The target is a D-Ala-D-Ala carboxypeptidase family metallohydrolase from Prevotellaceae.

Target sequence: MMDLDLKERISQHFLVAEVVKTCSEDVDNTVINNARRLAETCLEPVRCRINRPLIVNSWYRSVKYNASVGGKRSSQHIRGEAVDIHLDADCWKIQLGELVPLFKHYADYDQLIVESSPTAHWLHVSHTERHENRHQYLRIKTH

Starting antibody Fv, numbered sequentially along each chain: VH: DVQLQESGPSLVKPSQTLSLTCSVTGDVPPGGRFSWIRKFPGNRLEYMGYVSYVGYTGYNPSLKSRISITRDTSKNQYYLDLNSVTTEDTATYYCANRGLLYWGQGTLVTVSA VL: DIVLTQSPATLSVTPGNSVSLSCRASQSVGNSLHWYQQKSHESPRLLIKFASQSMSGIPSRFSGSGSGTDFTLSINSVETEDFGMYFCQQSGARPLTFGGGTKLEIK

The predicted pose of the binder on its target:
Amino acid sequence: MMDLDLKERISQHFLVAEVVKTCSEDVDNTVINNARRLAETCLEPVRCRINRPLIVNSWYRSVKYNASVGGKRSSQHIRGEAVDIHLDADCWKIQLGELVPLFKHYADYDQLIVESSPTAHWLHVSHTERHENRHQYLRIKTH
Amino acid sequence: DVQLQESGPSLVKPSQTLSLTCSVTGDVPPGGRFSWIRKFPGNRLEYMGYVSYVGYTGYNPSLKSRISITRDTSKNQYYLDLNSVTTEDTATYYCANRGLLYWGQGTLVTVSA
Amino acid sequence: DIVLTQSPATLSVTPGNSVSLSCRASQSVGNSLHWYQQKSHESPRLLIKFASQSMSGIPSRFSGSGSGTDFTLSINSVETEDFGMYFCQQSGARPLTFGGGTKLEIK
């Protein structure tokens, strides 16, 4: 997408640059609009309450990029409907536990997934307008 | 607990606007969607639409030219306006929250001359 | 719109017997099918979400099954407090739609 303005805000605390942080291939206005909805309905309510940055690991993924990282073909990342986030590394585990109740209370999420690998922990948050948000909470370990 | 209470007129004349208020008390989980649902005589339920805490709406296409759902987050109130009503809009109106988990008691609105 | 067809429209049962209520969708809704109970002059009460997940506080005699287009609510050993209307509702497509209901009544 040659016409992206990376400094443009999709919401009060989030930029287009964060939506395309790991991938800008094939991004379109539908993806950006989905990311805006996700930021406004899920991220901003929590961000404003904790008054600390939510650090984006991954947001939009093209179909090709999603496949290359082992993502499912049905992944909401492909539509800009999901984001993986964390807090500062030195307090990450304690702060992650605090984020889950805040998202459960303040966000209109589709999925809220605590994900962990041997080296990292992050929170996957999604929102969709394609169907009713499930308000589904999961904990998943990966390798 | 979350409590939802519908209020408004019980009788509305044809061609007028039906206006209802949903008042929410208790510890409200604002992250959900606030919806209006109506039950017609004969037990048919119809999902009318929603407003989110941040102001996004989604309406049943059968009603979208006539319906408006709004909110005032400072008052913890959610509003239904249904324009140009007919006798076919006679129903019990419910507000509901969080994926239709919490429902108000319902309010019967009769549309009659 | 997805049409949900409930059958039977009325089901008469003697307390202690078991019953099954059917809900069929005009197209697949995956597992996004929910069951409500509504007693006379009350608001609907969510019993089962996502086809088979019982809500907290719902008696274990209620269970749900099915996926796609065919769903069943089962009530094992019906009690007098179970009489009333039962509705299915889908959330797999917009707009959200409800079935026409099954009235469960005493025989």
């Amino acid at each position: 997408m040659m016409d992206l303005d990376l400094k443009e805000r999709i919401s009060q605390h989030f930029l287009v640059a964060e939506v395309v942080k790991t991938c800008s291939e094939d991004v379109d206005n539908t993806v950006i609009n989905n990311a805006r909805r996700l930021a406004e309905t899920c991220l901003e309510p929590v961000r404003c309450r904790i008054n600390r940055p939510l650090i984006v690991n991954s947001w939009y993924r093209s179909v090709k990029y999603n496949a290359s990282v082992g993502g499912k073909r049905s992944s909401q990342h492909i539509r800009g409907e999901a984001v993986d986030i964390h807090l500062d590394a030195d307090c990450w585990k304690i702060q992650l536990g605090e984020l889950v109740p805040l998202f459960k209370h303040y966000a209109d999420y589709d999925q809220l997934i605590v994900e962990s690998s041997p080296t990292a922990h992050w929170l996957h948050v999604s929102h969709t307008e394609r169907h009713e948000n499930r308000h589904q909470y999961l904990r998943i370990k990966t390798h | 607990d979350v409590q939802l209470q519908e209020s408004g007129p019980s009788l509305v004349k044809p061609s007028q606007t039906l206006s209802l208020t949903c008042s929410v008390t208790g510890d409200v989980p604002p992250g959900g969607r606030f919806s209006w649902i109506r039950k017609f005589p004969g037990n048919r339920l119809e999902y009318m639409g929603y407003v989110s805490y941040v102001g996004y709406t989604g309406y049943n296409p059968s009603l979208k030219s006539r319906i408006s759902i709004t909110r005032d987050t400072s008052k913890n109130q959610y509003y239904l306006d249904l324009n140009s009503v007919t006798t076919e809009d006679t129903a019990t109106y419910y507000c509901a929250n969080r994926g239709l988990l919490y429902w108000g008691q319902g309010t019967l609105v009769t549309v009659s001359a | 719109d997805i049409v949900l067809t409930q059958s039977p429209a009325t089901l008469s049962v003697t307390p202690g017997n078991s019953v099954s209520l059917s809900c069929r969708a005009s197209q697949s809704v995956g597992n996004s099918l929910h069951w409500y109970q509504q007693k006379s002059h009350e608001s609907p009460r969510l019993l089962i979400k996502f086809a088979s997940q019982s809500m907290s506080g719902i008696p274990s005699r209620f269970s749900g099954s099915g996926s796609g287009t065919d769903f069943t609510l089962s009530i094992n050993s019906v009690e007098t407090e179970d009489f009333g209307m039962y509705f299915c509702q889908q959330s797999g497509a917009r707009p959200l739609t409800f079935g026409g209901g099954t009235k469960l009544e005493i025989k």

All structures here are predicted, and each outcome is computed from the modelled interface rather than measured.

## Heavy-chain G99F

Heavy-chain G99F, in CDR-H3, is disfavored by the calculation, so the starting design remains the baseline. The glycine has no consistent contact with the target, and the phenylalanine only grazes target E132 and N133. A large hydrophobic ring probably has little to gain beside these polar side chains.

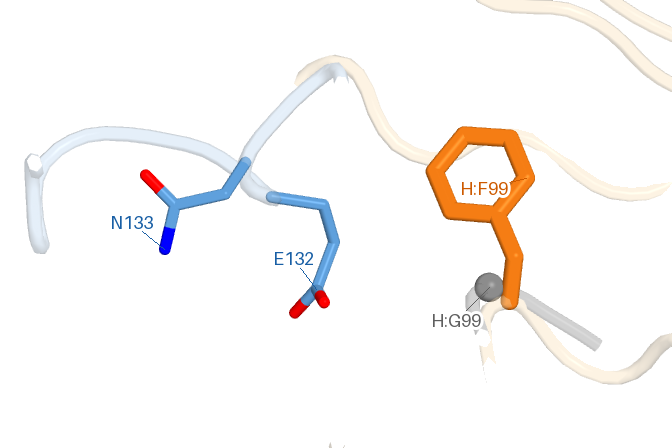
Heavy-chain G99F beside target E132 and N133, with the old residue in gray, the new one in orange and the target's residues in blue. Dashes in these pictures mark polar contacts in a single prediction; the description keeps to bonds found in a majority of the models.

## Heavy-chain Y56I

With heavy-chain Y56I, in CDR-H2, the modelled interaction gets weaker. The tyrosine lies against target helix residues R37, E40 and T41 and hydrogen bonds to E40. Isoleucine, shorter and without a hydroxyl, reaches only R37, and heavy-chain R33 also loses its packing against target D108. Hydrophobic bulk alone seems insufficient here, and the tyrosine stays.

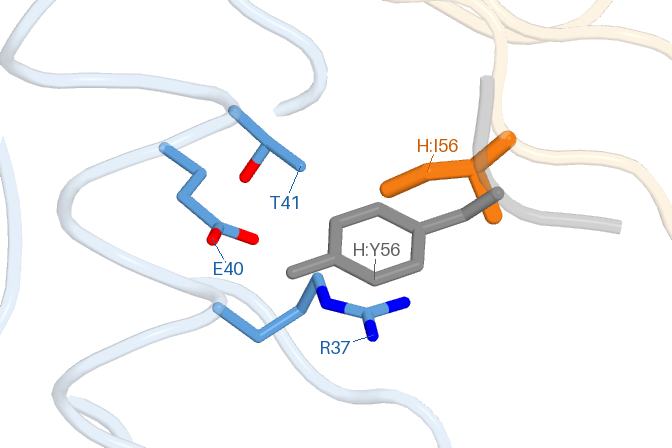
Heavy-chain Y56I with target R37, E40 and T41.

## Heavy-chain P29N

Heavy-chain P29N, in CDR-H1, is favored by the calculation and becomes the baseline. Both proline and asparagine rest against target H105, so the contacts do not explain the gain. One possibility is that removing proline's backbone constraint lets the loop settle more comfortably.

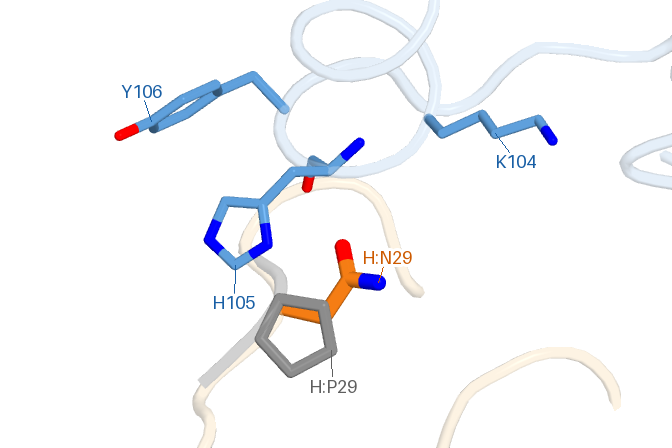
Heavy-chain P29N near target K104, H105 and Y106.

## Light-chain R94L

Light-chain R94L, in CDR-L3, strengthens the modelled interaction and is carried forward. The arginine lies along target E129, forming a salt bridge with its side chain and a hydrogen bond to its backbone. Leucine instead leans on target H131, while light-chain S91 gains a backbone-to-backbone hydrogen bond with target E132. The new packing and backbone pairing apparently outweigh the salt bridge, which may be worth little if water competes for the charges.

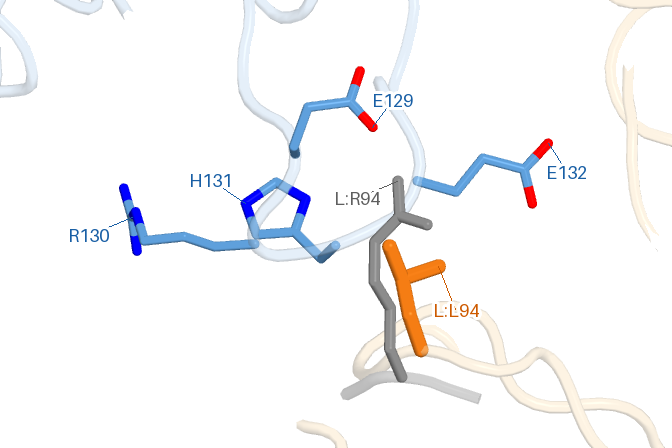
Light-chain R94L alongside target E129, R130, H131 and E132.

## Heavy-chain N29R

The heavy-chain N29R variant leaves the modelled interaction about the same, and the baseline keeps asparagine. Arginine sits against target H105, as asparagine and proline do. That two such different side chains perform alike suggests the earlier gain owes more to losing proline than to anything particular about asparagine.

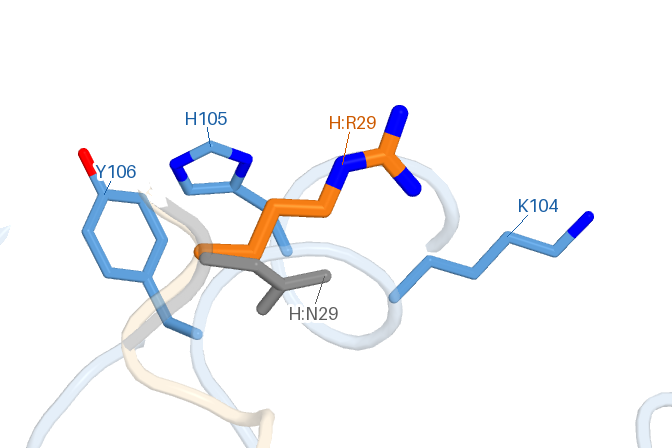
Heavy-chain N29R with target K104, H105 and Y106.

## Light-chain L94H

Light-chain L94H is essentially neutral in the calculation, so leucine stays. Histidine preserves the contact with target H131 and adds hydrogen bonds to the backbone of target E129 and H131. These bonds may only repay the cost of taking a polar ring out of water.

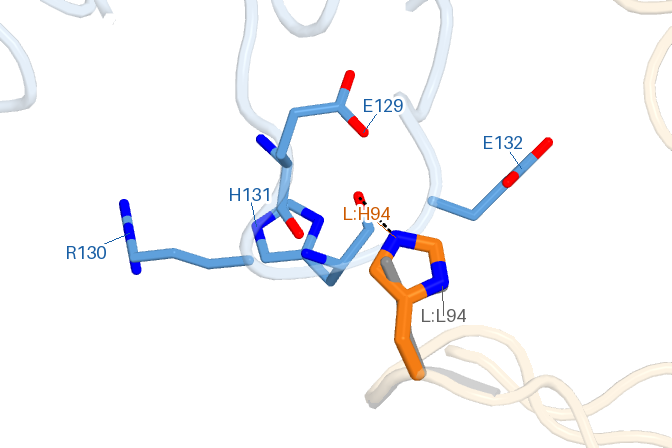
Light-chain L94H beside target E129, R130, H131 and E132.

## Light-chain S91G

With light-chain S91G, in CDR-L3, the modelled interaction gets stronger, and this variant becomes the baseline. Glycine keeps the backbone hydrogen bond to target E132 but gives up serine's packing against it, and light-chain L96 loses its E132 contact too. In exchange, light-chain S32 and H34 both hydrogen bond to E132, and heavy-chain V54 meets target T41. Removing the side chain plausibly makes room for the glutamate to settle among polar partners suited to its carboxylate.

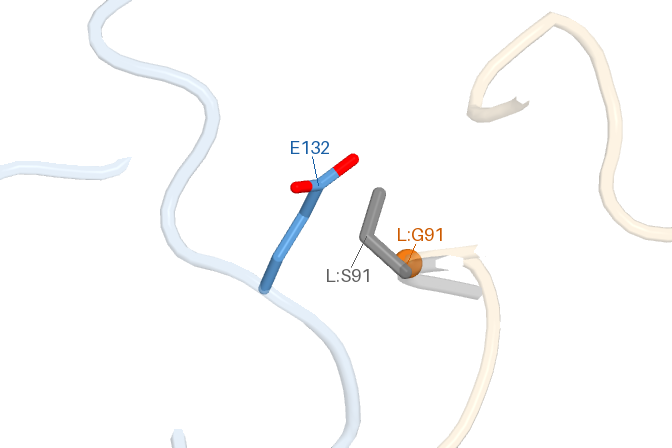
Light-chain S91G with target E132.

## Heavy-chain V28M

Heavy-chain V28M, in CDR-H1, makes no appreciable difference to the modelled interaction and is not kept. Valine only brushes target H105, whereas methionine hydrogen bonds to it through its own backbone. The longer side chain finds no packing partner, as one might expect at the edge of an interface.

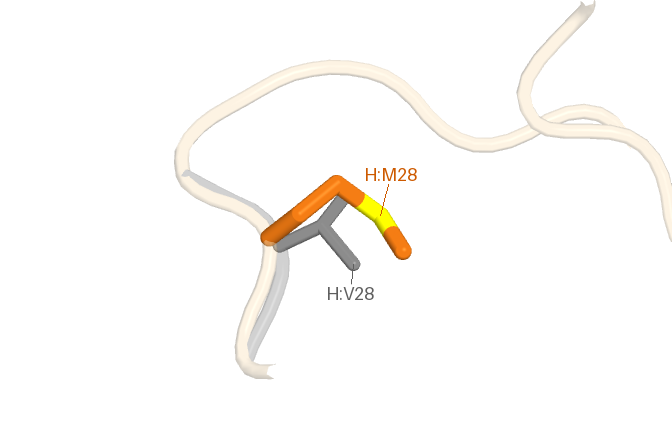
Heavy-chain V28M, with no target residue close enough to be drawn.

## Light-chain F50I

Light-chain F50I, in CDR-L2, weakens the modelled interaction, so phenylalanine remains. The ring spans target E132 and R134, while isoleucine touches only R134. Light-chain L96 regains contact with E132, but light-chain S32 loses its hydrogen bond to that residue. Light-chain L94 also loses a contact it has by now made with target E129, and heavy-chain V54 leaves target T41. The flat aromatic face may help hold the target loop in position.

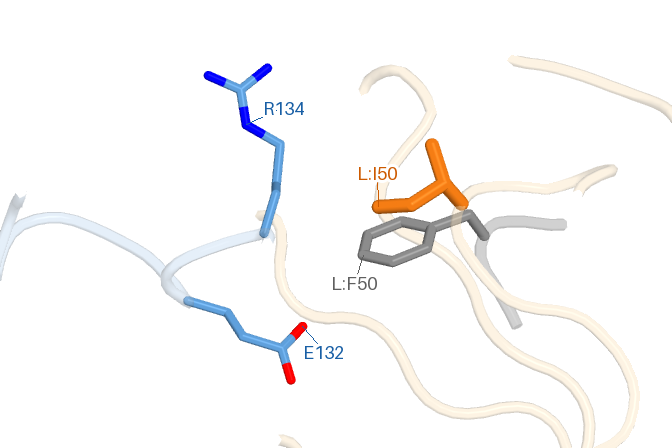
Light-chain F50I near target E132 and R134.

## Heavy-chain R33T

The CDR-H1 substitution heavy-chain R33T is disfavored by the calculation, and the baseline stands. Arginine lies against target D108 and forms salt bridges with both D108 and target E129. Threonine scarcely reaches D108. The likely cost is that these acidic residues lose a positively charged partner.

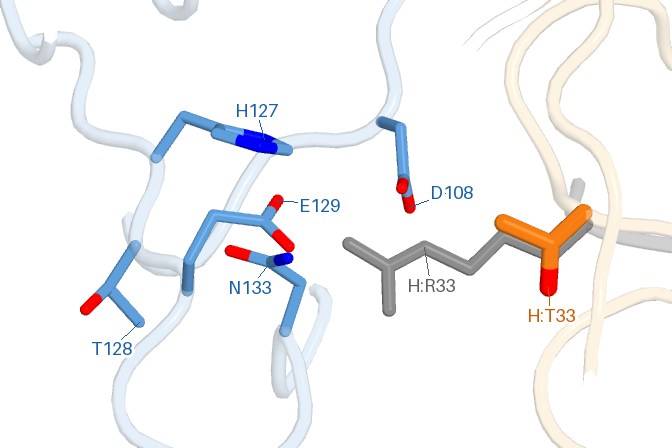
Heavy-chain R33T with target D108, H127, T128, E129 and N133.

## Heavy-chain R33L

With heavy-chain R33L, the modelled interaction gets much weaker, and arginine is again retained. Leucine maintains packing against target D108 but cannot form the salt bridges, and heavy-chain V54 loses touch with target T41. Taken with the threonine variant, this points to charge as what matters here. A hydrocarbon pressed against a carboxylate may be especially costly because it displaces water without offering a polar partner.

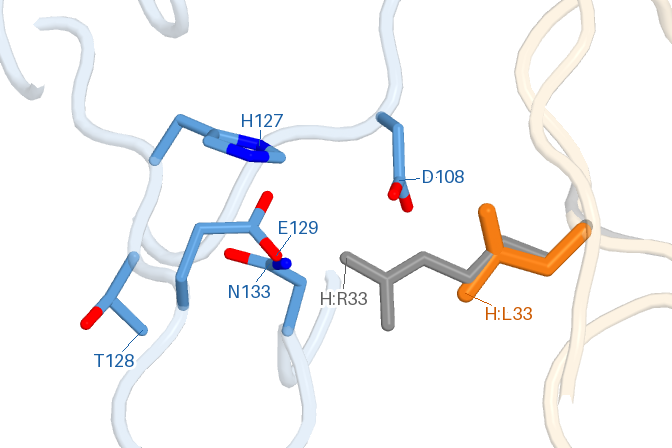
Heavy-chain R33L beside target D108, H127, T128, E129 and N133.

## Heavy-chain Y56D

Heavy-chain Y56D is strongly disfavored by the calculation and is dropped. The prediction cannot place this variant reliably on the target, so there are no new contacts to interpret. Aspartate presumably forfeits the ring's packing across target R37, E40 and T41, and would bring a negative charge near E40, the tyrosine's hydrogen-bond partner.

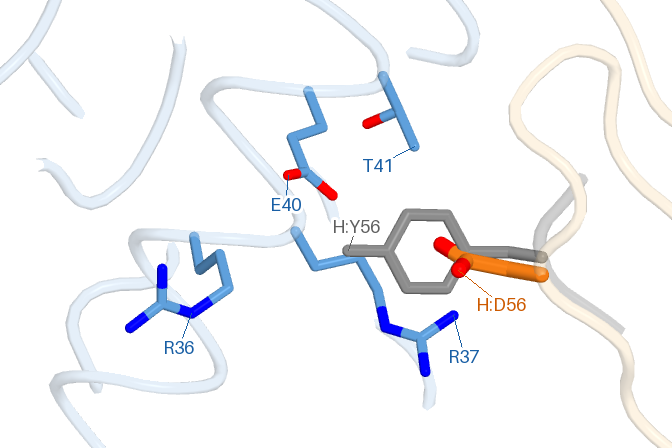
Heavy-chain Y56D laid onto the baseline's pose, with target R36, R37, E40 and T41.

## Light-chain S32R

Light-chain S32R, in CDR-L1, greatly weakens the modelled interaction, and serine stays. Where serine hydrogen bonds to target E132, arginine lies against target H131 and R134, putting its positive charge close to that of R134. Contacts also disappear between light-chain F50 and target E132, light-chain L94 and target E129, and heavy-chain V54 and target T41. Although a nearby glutamate makes arginine look attractive, repulsion and bulk probably unsettle the whole fit.

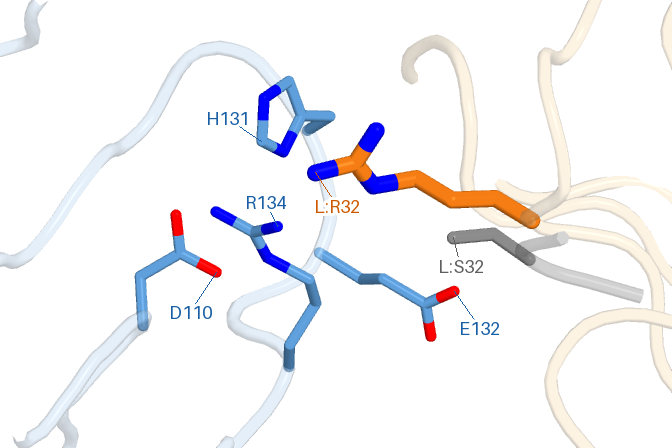
Light-chain S32R with target D110, H131, E132 and R134.

## Light-chain H34N

Light-chain H34N, also in CDR-L1, is disfavored by the calculation, leaving the baseline unchanged. Histidine hydrogen bonds to target E132, which the shorter asparagine hardly contacts. Light-chain Q89 picks up a hydrogen bond to E132, but light-chain S32 and F50 lose their hold on that residue, and heavy-chain V54 parts from target T41. The replacement bond does not appear to make up for the disrupted arrangement around the glutamate.

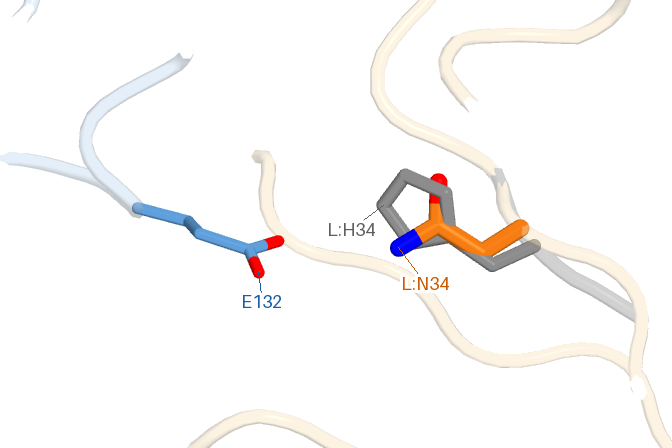
Light-chain H34N beside target E132.

## The final design

The best design carries heavy-chain P29N with light-chain R94L and S91G. Its modelled interaction is much stronger than that of the starting design, and its interface is predicted with confidence.

Final sequence: VH: DVQLQESGPSLVKPSQTLSLTCSVTGDVNPGGRFSWIRKFPGNRLEYMGYVSYVGYTGYNPSLKSRISITRDTSKNQYYLDLNSVTTEDTATYYCANRGLLYWGQGTLVTVSA VL: DIVLTQSPATLSVTPGNSVSLSCRASQSVGNSLHWYQQKSHESPRLLIKFASQSMSGIPSRFSGSGSGTDFTLSINSVETEDFGMYFCQQGGALPLTFGGGTKLEIK

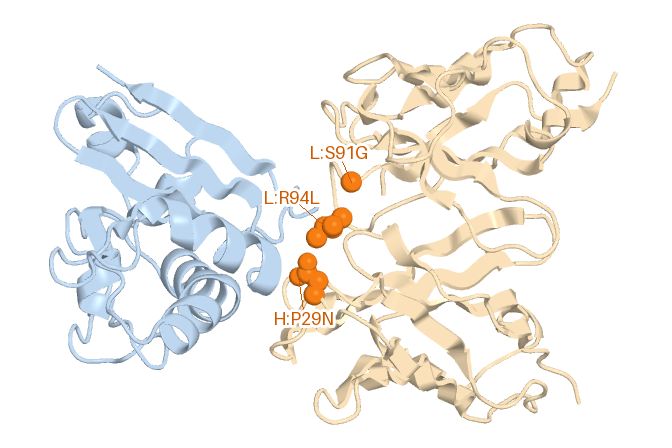
The final complex, with the target in pale blue, the binder in pale orange and the substituted side chains as orange spheres.

## What the target wants

The predictions favor a positive charge at heavy-chain 33, where arginine bridges target D108 and E129, and an aromatic residue able to hydrogen bond at heavy-chain 56, where tyrosine covers target R37, E40 and T41. Around target E132 they favor room and well-placed polar groups: glycine at light-chain 91, hydrogen bonds from light-chain S32 and H34, and the ring of light-chain F50 extending to target R134.

Other positions are more permissive. At light-chain 94, leucine or histidine against target H131 is preferred to arginine. At heavy-chain 29, beside target H105, asparagine or arginine is preferred to proline, while heavy-chain 28 accepts valine or methionine.

The calculations argue against uncharged replacements for heavy-chain R33, smaller aliphatic or acidic ones for heavy-chain Y56, and a bulky ring at heavy-chain 99. On the light chain, they discourage trimming H34 or F50, or placing a long, positive side chain at position 32, close to target R134.